User: The target is a bacterial protein of the lipocalin family, possibly a single domain of it, and the design is a 63-residue minibinder.

Target: MRPLYAFALFLLALTSSCTSYPPLPTVQSVDLDRFLGDWYVIGHIPASSEASAYNAVESYRRGEDGEILTTYTFRDGGFDGPIESMHPTGYVTDQATHATWGMRFAWWWPFKLEYLITYLDDDYRTTIIGRTARDYAWIMSRDPRVSEREFAMLVEELRRQGYETAKVRRVPHRWPDPELDAARSKSE

Starting binder: MPPEFPDELNEFLYDAQSDSDSPDRRRKSELARELQDVYLDALDAGASPDEAGEAVFELYRRQ

Computed backbone of the complex, before any changes:
């Protein structure tokens, strides 16, 4: 029975180590003031509520206490779909980099979602948001139109980070969308 | 509560914020209110945030 115990213990150790995720490094430094403003979500590995998003825009502004006030807007199911608007609050939890945030979606629920800035180009024109679990990702741009080559490079960066890039959905964008813009501006 | 539950509930609360008047959205919004009441009632009774979160998990998993 000793060989069976050793084999079983080895298998249990392997299954235990399979429940951990390798670290996901962030960018080394983010100037938060340059990061603020509007970001078009051009691709994602989405949460269920945004899986059919069109014209998705994530907007950041600074709150009075250093928090990041967020407005996330999209059309659900099509360019003429219902407008969805969410207002999570970001809290920067790594003051050395400013690249690790915790996101809160309801004032009464204190547990925060991990939000990692894992790519940011030097001109703050494109960024990738990720999570240690590699369960969700957001590819964001200052311009809703990026070349096929540039989009492919950003998806390859996700693959290098350990994501299953077959899960990436390209977010459709068609502008102008004055009603969605008005909804975002009013909530800001 | 399972260690992944705080994230799962954040996703649910995110989804429950829709302004849609669909029966599905109304059901999620009603559940979200019940979960909030359970959490706040537990805190008012002296529970820690983790203990209040456990009470929320118990209600949520029965749905």
């Amino acid at each position: 029975m000793r060989p069976l115990y050793a084999f079983a213990l080895f298998l249990l150790a392997l299954t235990s180590s399979c429940t951990s995720y390798p670290p996901l490094p962030t960018v080394q430094s983010v100037d938060l003031d340059r990061f603020l403003g509007d970001w078009y979500v051009i691709g994602h590995i989405p949460a269920s509520s945004e899986a059919s998003a069109y014209n998705a825009v994530e907007s950041y502004r600074r709150g009075e206490d250093g928090e990041i006030l967020t407005t996330y807007t999209f059309r659900d199911g099509g360019f003429d779909g219902p407008i969805e608007s969410m207002h999570p609050t970001g809290y920067v939890t790594d003051q050395a980099t400013h690249a690790t945030w915790g996101m809160r979606f309801a004032w009464w629920w204190p547990f925060k979602l991990e939000y990692l800035i894992t790519y940011l180009d030097d001109d703050y024109r494109t960024t990738i948001i990720g999570r240690t679990a590699r369960d969700y990702a957001w590819i964001m741009s200052r311009d809703p139109r990026v070349s096929e080559r540039e989009f492919a490079m950003l998806v390859e960066e996700l693959r290098r980070q350990g994501y299953e890039t077959a899960k990436v959905r390209r977010v459709p964008h068609r502008w102008p969308d004055p009603e969605l813009d008005a909804a975002r501006s009013k909530s800001e | 509560m399972p260690p992944e539950f705080p994230d799962e509930l954040n996703e649910f609360l995110y989804d429950a914020q829709s302004d849609s008047d669909s029966p599905d959205r109304r059901r999620k919004s009603e559940l979200a209110r019940e979960l909030q009441d359970v959490y706040l009632d537990a805190l008012d009774a002296g529970a820690s945030p983790d203990e209040a979160g456990e009470a929320v998990f118990e209600l949520y998993r029965r749905q």

What is the site like?

Expert: Target strands contribute Tyr72, Phe74, Met86 and Leu113, beside an aromatic-rich loop running from Phe105 to Phe111. Charged target residues include Glu50, Glu84, Arg131 and Asp135. All structures and outcomes here come from modelling, with no experimental test. Each candidate is compared with the template, the best design so far. Mutated residues are always the binder's, and the partners they touch are the target's.

User: What about Pro6 to Asn, Leu9 to Lys, Asn10 to Val and Ala32 to Gly? In the first helix, Pro6 and Leu9 contact Trp109, and Asn10 hydrogen-bonds to the Phe111 backbone. Ala32 grazes Trp108.

Expert: Computed binding goes down sharply, and no reliable pose emerges. Valine's side chain cannot hydrogen-bond and lysine brings charge to a nonpolar contact, so either may contribute.

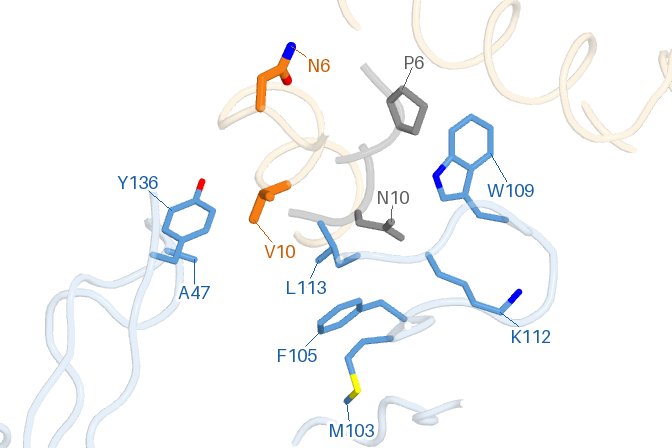
Asn10 to Val and Pro6 to Asn, overlaid on the template's pose near target Phe105 and Trp109, with old side chains gray, new ones orange and target residues blue. Only one of the repeated predictions is pictured each time, with dashes for its possible hydrogen bonds; the text counts only contacts that most of the models share.

User: And Met1 to Glu, Leu13 to Glu, Gln36 to Asp and Pro49 to Lys? Met1 touches Phe111, Pro49 brushes it, and Leu13 and Gln36 lie against Trp108.

Expert: Computed binding goes far down, leaving the binder's placement uncertain. Ringing an aromatic loop with charges probably costs too much lost hydration.

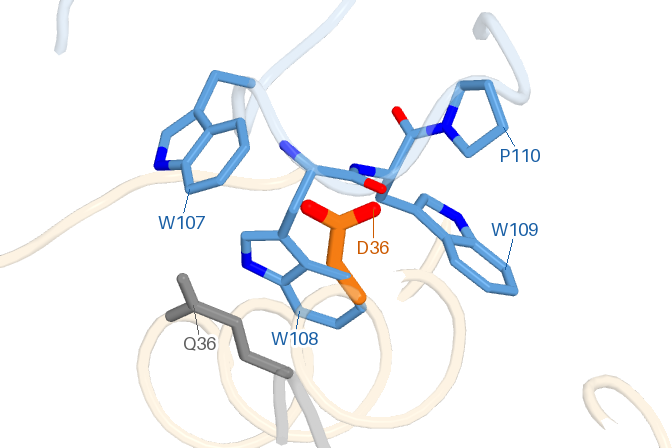
Gln36 to Asp, overlaid on the template's pose near target Trp108.

User: How do Gln17 to His and Gln36 to Phe fare? Gln17 hydrogen-bonds to the Phe105 backbone, and Gln36 meets Trp108 from the second helix.

Expert: They send computed binding steeply down. Without a trustworthy pose, the cause stays unclear.

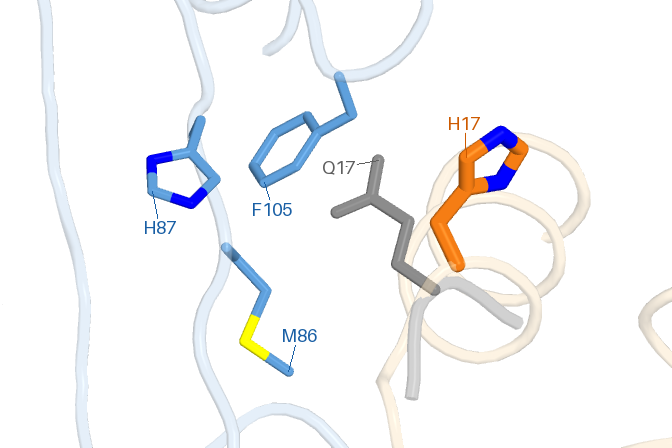
Gln17 to His, overlaid on the template's pose near target Met86 and Phe105.

User: Take Asn10 to Ser with Asp15 to Glu. Besides its hydrogen bond, Asn10 touches Phe105 and Leu113, while Asp15 rests on Ser49.

Expert: Computed binding goes down, and the pose is doubtful. Serine may be too short to replace asparagine's contacts, though the longer glutamate could also matter.

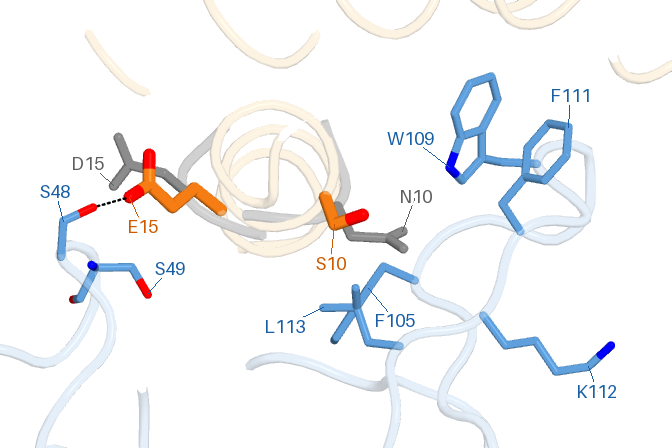
Asn10 to Ser and Asp15 to Glu, near target Ser49 and Phe111.

User: What of Pro6 to Phe and Asp7 to Trp? Pro6 lies against Phe111, and Asp7 forms a salt bridge with Arg131.

Expert: Computed binding goes down heavily, with no dependable pose. Tryptophan cannot keep the salt bridge, and two large rings may crowd the helix.

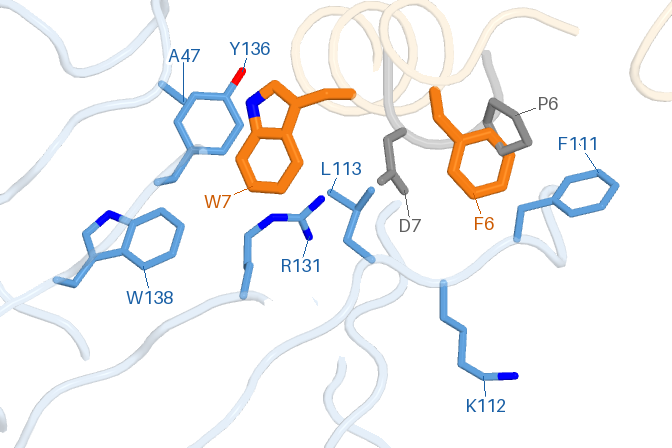
Asp7 to Trp and Pro6 to Phe, near target Phe111 and Arg131.

User: Suppose Asp7 to Asn comes with Leu13 to Gln. Asp7 pairs with Arg131, and Leu13 sits against Trp108 and Trp109.

Expert: Down goes computed binding, by a wide margin, and no pose is convincing. Both mutations roughly preserve size, suggesting that the lost charge or lost hydrophobicity matters.

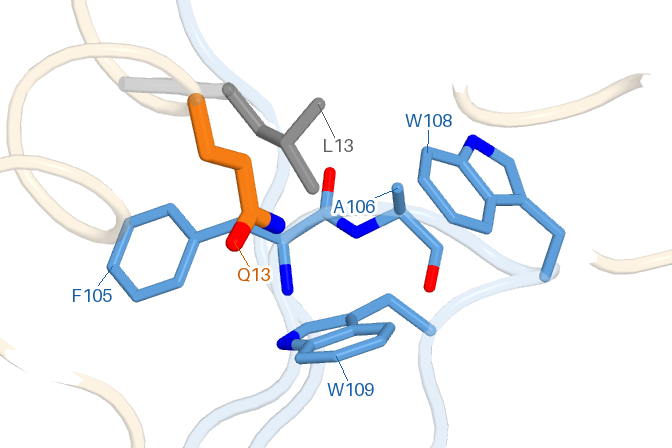
Leu13 to Gln, overlaid on the template's pose near target Trp108 and Trp109.

User: How about Tyr14 to Arg and Gln17 to Tyr? Tyr14 touches Ser49, Tyr72, Met86 and Phe105, and Gln17 bonds to the Phe105 backbone.

Expert: Computed binding goes up greatly, making this the template. Arg14 keeps the Met86 and Phe105 contacts, while Tyr17 meets Ala106 and hydrogen-bonds to Trp108. Binder Asp19 also gains hydrogen bonds to Ser85 and His87. These added bonds may explain the gain, but neither mutation can be credited alone.

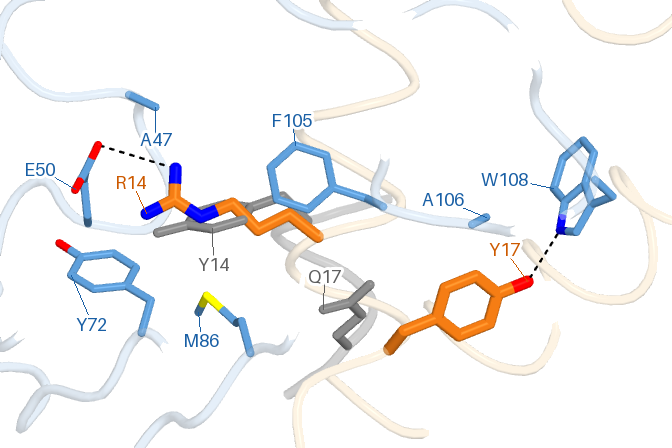
Tyr14 to Arg and Gln17 to Tyr, near target Met86, Phe105 and Trp108.

User: What happens with Asp7 to Phe, Leu9 to Thr, Asn10 to Val and Ser18 to His? The first three engage Arg131, Trp109 and Phe111 respectively, and Ser18 now touches Met86.

Expert: Computed binding goes a long way down, and the binder finds no clear position. Removing both the salt bridge and asparagine's hydrogen bond is a plausible cause.

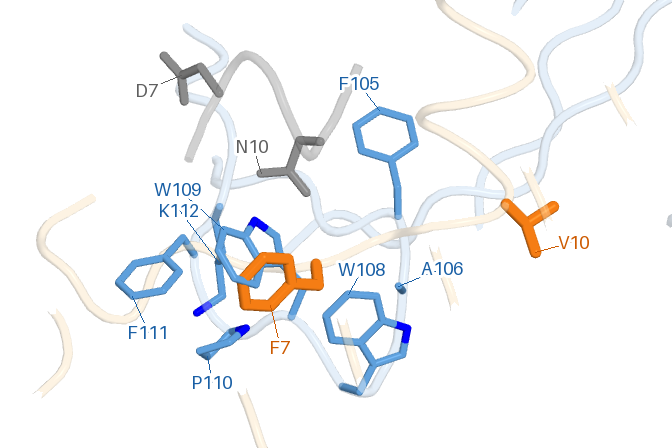
Asn10 to Val and Asp7 to Phe, overlaid on the template's pose near target Trp109 and Phe111.

User: Consider Pro6 to Ile, Ser18 to Phe, Asp19 to Ser and Pro49 to Asp. Pro6 contacts Trp109 and Phe111, and Pro49 grazes Phe111. In the loop after the first helix, Ser18 touches Met86 and Asp19 bonds to Ser85 and His87.

Expert: Computed binding goes up, and all four enter the template. Phe18 spreads across Ser49, Tyr72, Phe74 and Glu84 through Met86. Ser19 hydrogen-bonds to Glu84 and Ser85, Ile6 keeps the Phe111 contact, and Asp49 stays peripheral. A ring covering that partly aromatic patch is a likely contributor, though its effect is not isolated.

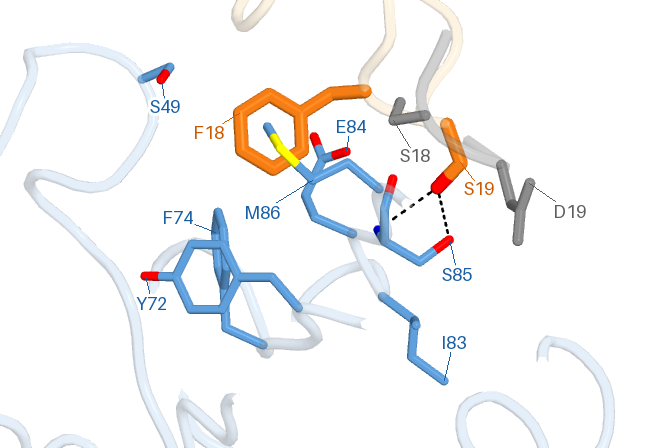
Ser18 to Phe and Asp19 to Ser, near target Tyr72, Phe74 and Ser85.

User: And Glu4 to Trp, Leu9 to Tyr, Asp15 to Gly and Tyr17 to Phe? Glu4 skims Thr19, Leu9 touches Trp109, and Asp15 and Tyr17 hydrogen-bond to Ser49 and Trp108 respectively.

Expert: Computed binding goes down markedly. Tyr9 reaches both Trp108 and Trp109, but Trp4 finds no lasting partner and both hydrogen bonds vanish. Binder Glu11 and Leu35 also lose contacts, perhaps because glycine loosens the helix or Tyr9 shifts it.

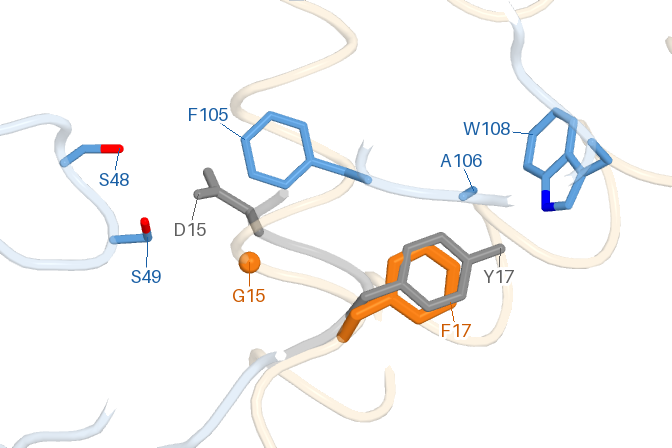
Tyr17 to Phe and Asp15 to Gly, near target Ser49 and Trp108.

User: What about Asn10 to Tyr, Glu11 to Asp, Leu40 to Lys and Asp49 to Glu? Asn10 bonds to Trp109 and Phe111, and Glu11 to Tyr136. Leu40 touches Trp107, and Asp49 brushes Pro110.

Expert: The set takes computed binding far down, without a credible pose. Tyrosine may be too bulky for asparagine's place, and lysine may suit Trp107 poorly.

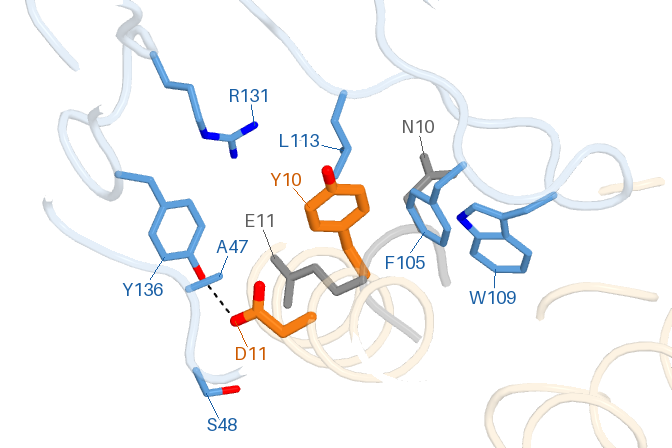
Asn10 to Tyr and Glu11 to Asp, near target Trp109 and Tyr136.

User: How do Leu9 to Glu, Leu13 to Met, Asp15 to Ala and Phe18 to Ser do? Both leucines contact Trp109, Asp15 bonds to Ser49, and Phe18 covers Tyr72 and Phe74.

Expert: Computed binding goes down drastically, and the pose is unresolved. The design probably loses nonpolar packing at both ends of the helix.

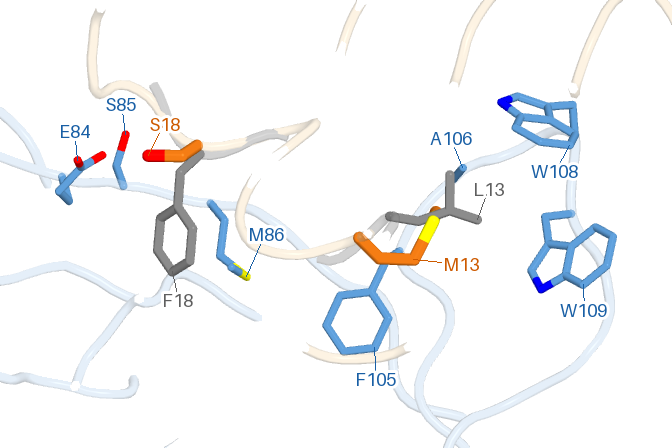
Phe18 to Ser and Leu13 to Met, overlaid on the template's pose near target Met86 and Trp109.

User: Take Glu11 to Ile with Tyr17 to Ser. Glu11 bonds to Tyr136 but sits near the like-charged Asp135, and Tyr17 contacts Ala106 and Trp108.

Expert: Computed binding goes up, so the template takes both. Ile11 nestles against Leu113 and Tyr136, plausibly replacing repulsion with hydrophobic contact. Ser17 hardly reaches the target, which suggests that the Tyr17 hydrogen bond is dispensable.

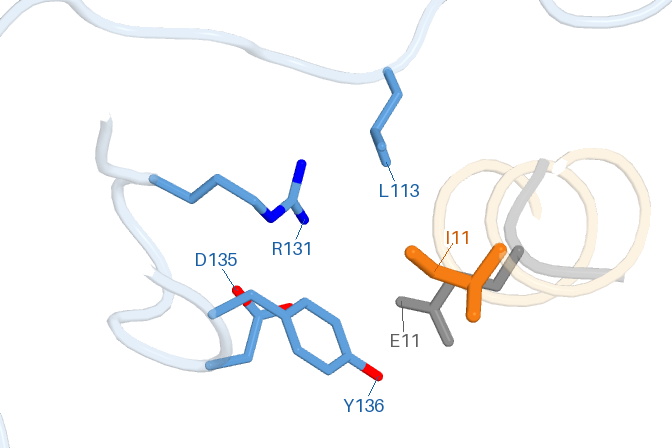
Glu11 to Ile, near target Leu113, Asp135 and Tyr136.

User: What of Ile11 to Glu, Phe18 to Ser, Gln36 to Glu and Phe57 to Tyr? The first three touch Leu113, Phe74 and Trp108 respectively, while Phe57 has no consistent partner.

Expert: Computed binding goes down severely, with no settled pose. Undoing two hydrophobic contacts and placing a charge by Trp108 could each contribute.

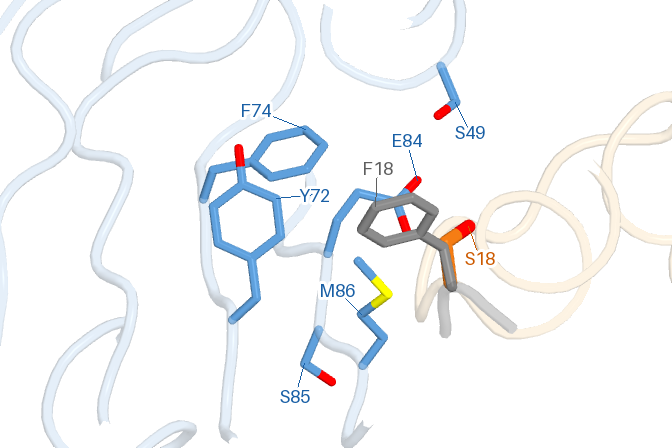
Phe18 to Ser, overlaid on the template's pose near target Tyr72 and Phe74.

User: And Ser19 to Thr with Ser20 to Gly? These loop serines hydrogen-bond to Glu84, and Ser19 also to Ser85.

Expert: Computed binding holds about level, and the template stays. Thr19 keeps the Ser85 bonds and Gly20 keeps a backbone bond to Glu84. Reliance on the backbone may explain this tolerance.

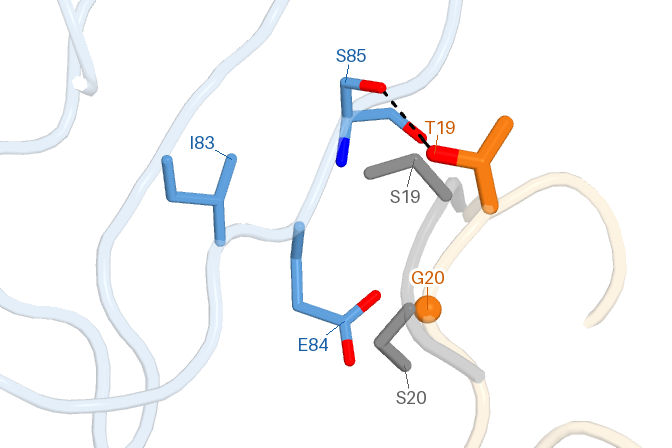
Ser19 to Thr and Ser20 to Gly, near target Glu84 and Ser85.

User: How about Asp7 to His and Arg14 to Lys? Asp7 pairs with Arg131 close to Asp135, and Arg14 now forms a salt bridge with Glu50.

Expert: Computed binding goes down. Lys14 retains arginine's partners, and His7 hydrogen-bonds to Arg131 and Asp135 and touches Tyr136. However, the Arg131 salt bridge disappears, along with binder Asn10's bonds to Trp109 and Lys112, which may account for the decline.

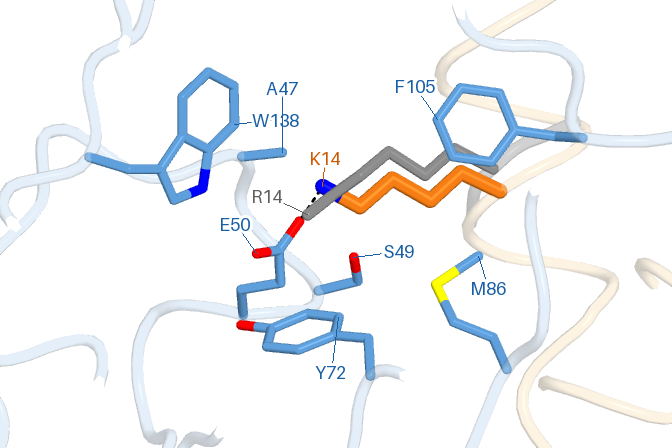
Arg14 to Lys, near target Glu50, Met86 and Phe105.

User: Which design is best overall, and what does this target want?

Expert: The best carries Pro6 to Ile, Glu11 to Ile, Tyr14 to Arg, Gln17 to Ser, Ser18 to Phe, Asp19 to Ser and Pro49 to Asp. Its computed binding is far above the start's, and its interface is predicted with confidence.

Final binder: MPPEFIDELNIFLRDASFSSDSPDRRRKSELARELQDVYLDALDAGASDDEAGEAVFELYRRQ

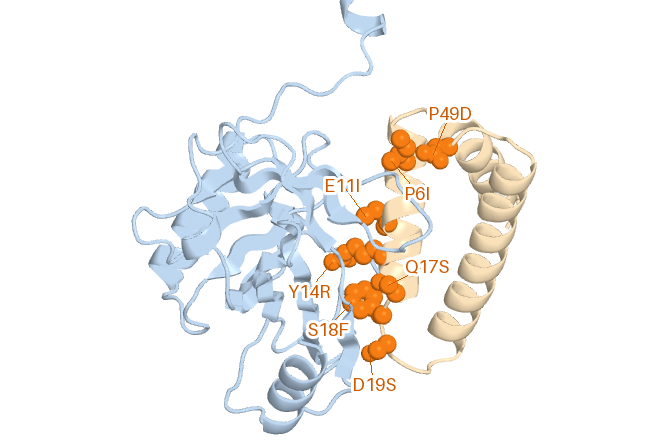
The final complex, with the target pale blue, the binder pale orange and side chains that differ from the start as orange spheres.

The predictions favor a nonpolar face against the target's Trp108 to Phe111, built from binder Ile6, Leu9 and Leu13 and supported by Leu35, Tyr39 and Val56. They favor a hydrophobic side chain at binder position 11 for target Leu113 and Tyr136, and an aromatic one at 18 for target Tyr72, Phe74 and Met86.

The preferred polar anchors are binder Asp7 for target Arg131, Arg14 for target Glu50, and Asn10 for hydrogen bonds to the aromatic loop. Binder positions 19 and 20 suit small residues whose backbones meet target Glu84 and Ser85, and 17 can be small too.

The predictions argue against replacing binder Asp7 or Asn10, shrinking Phe18, or putting charges at 9, 13 or 36, beside the target's tryptophans. Because every candidate combines mutations, these single-position preferences remain inferences.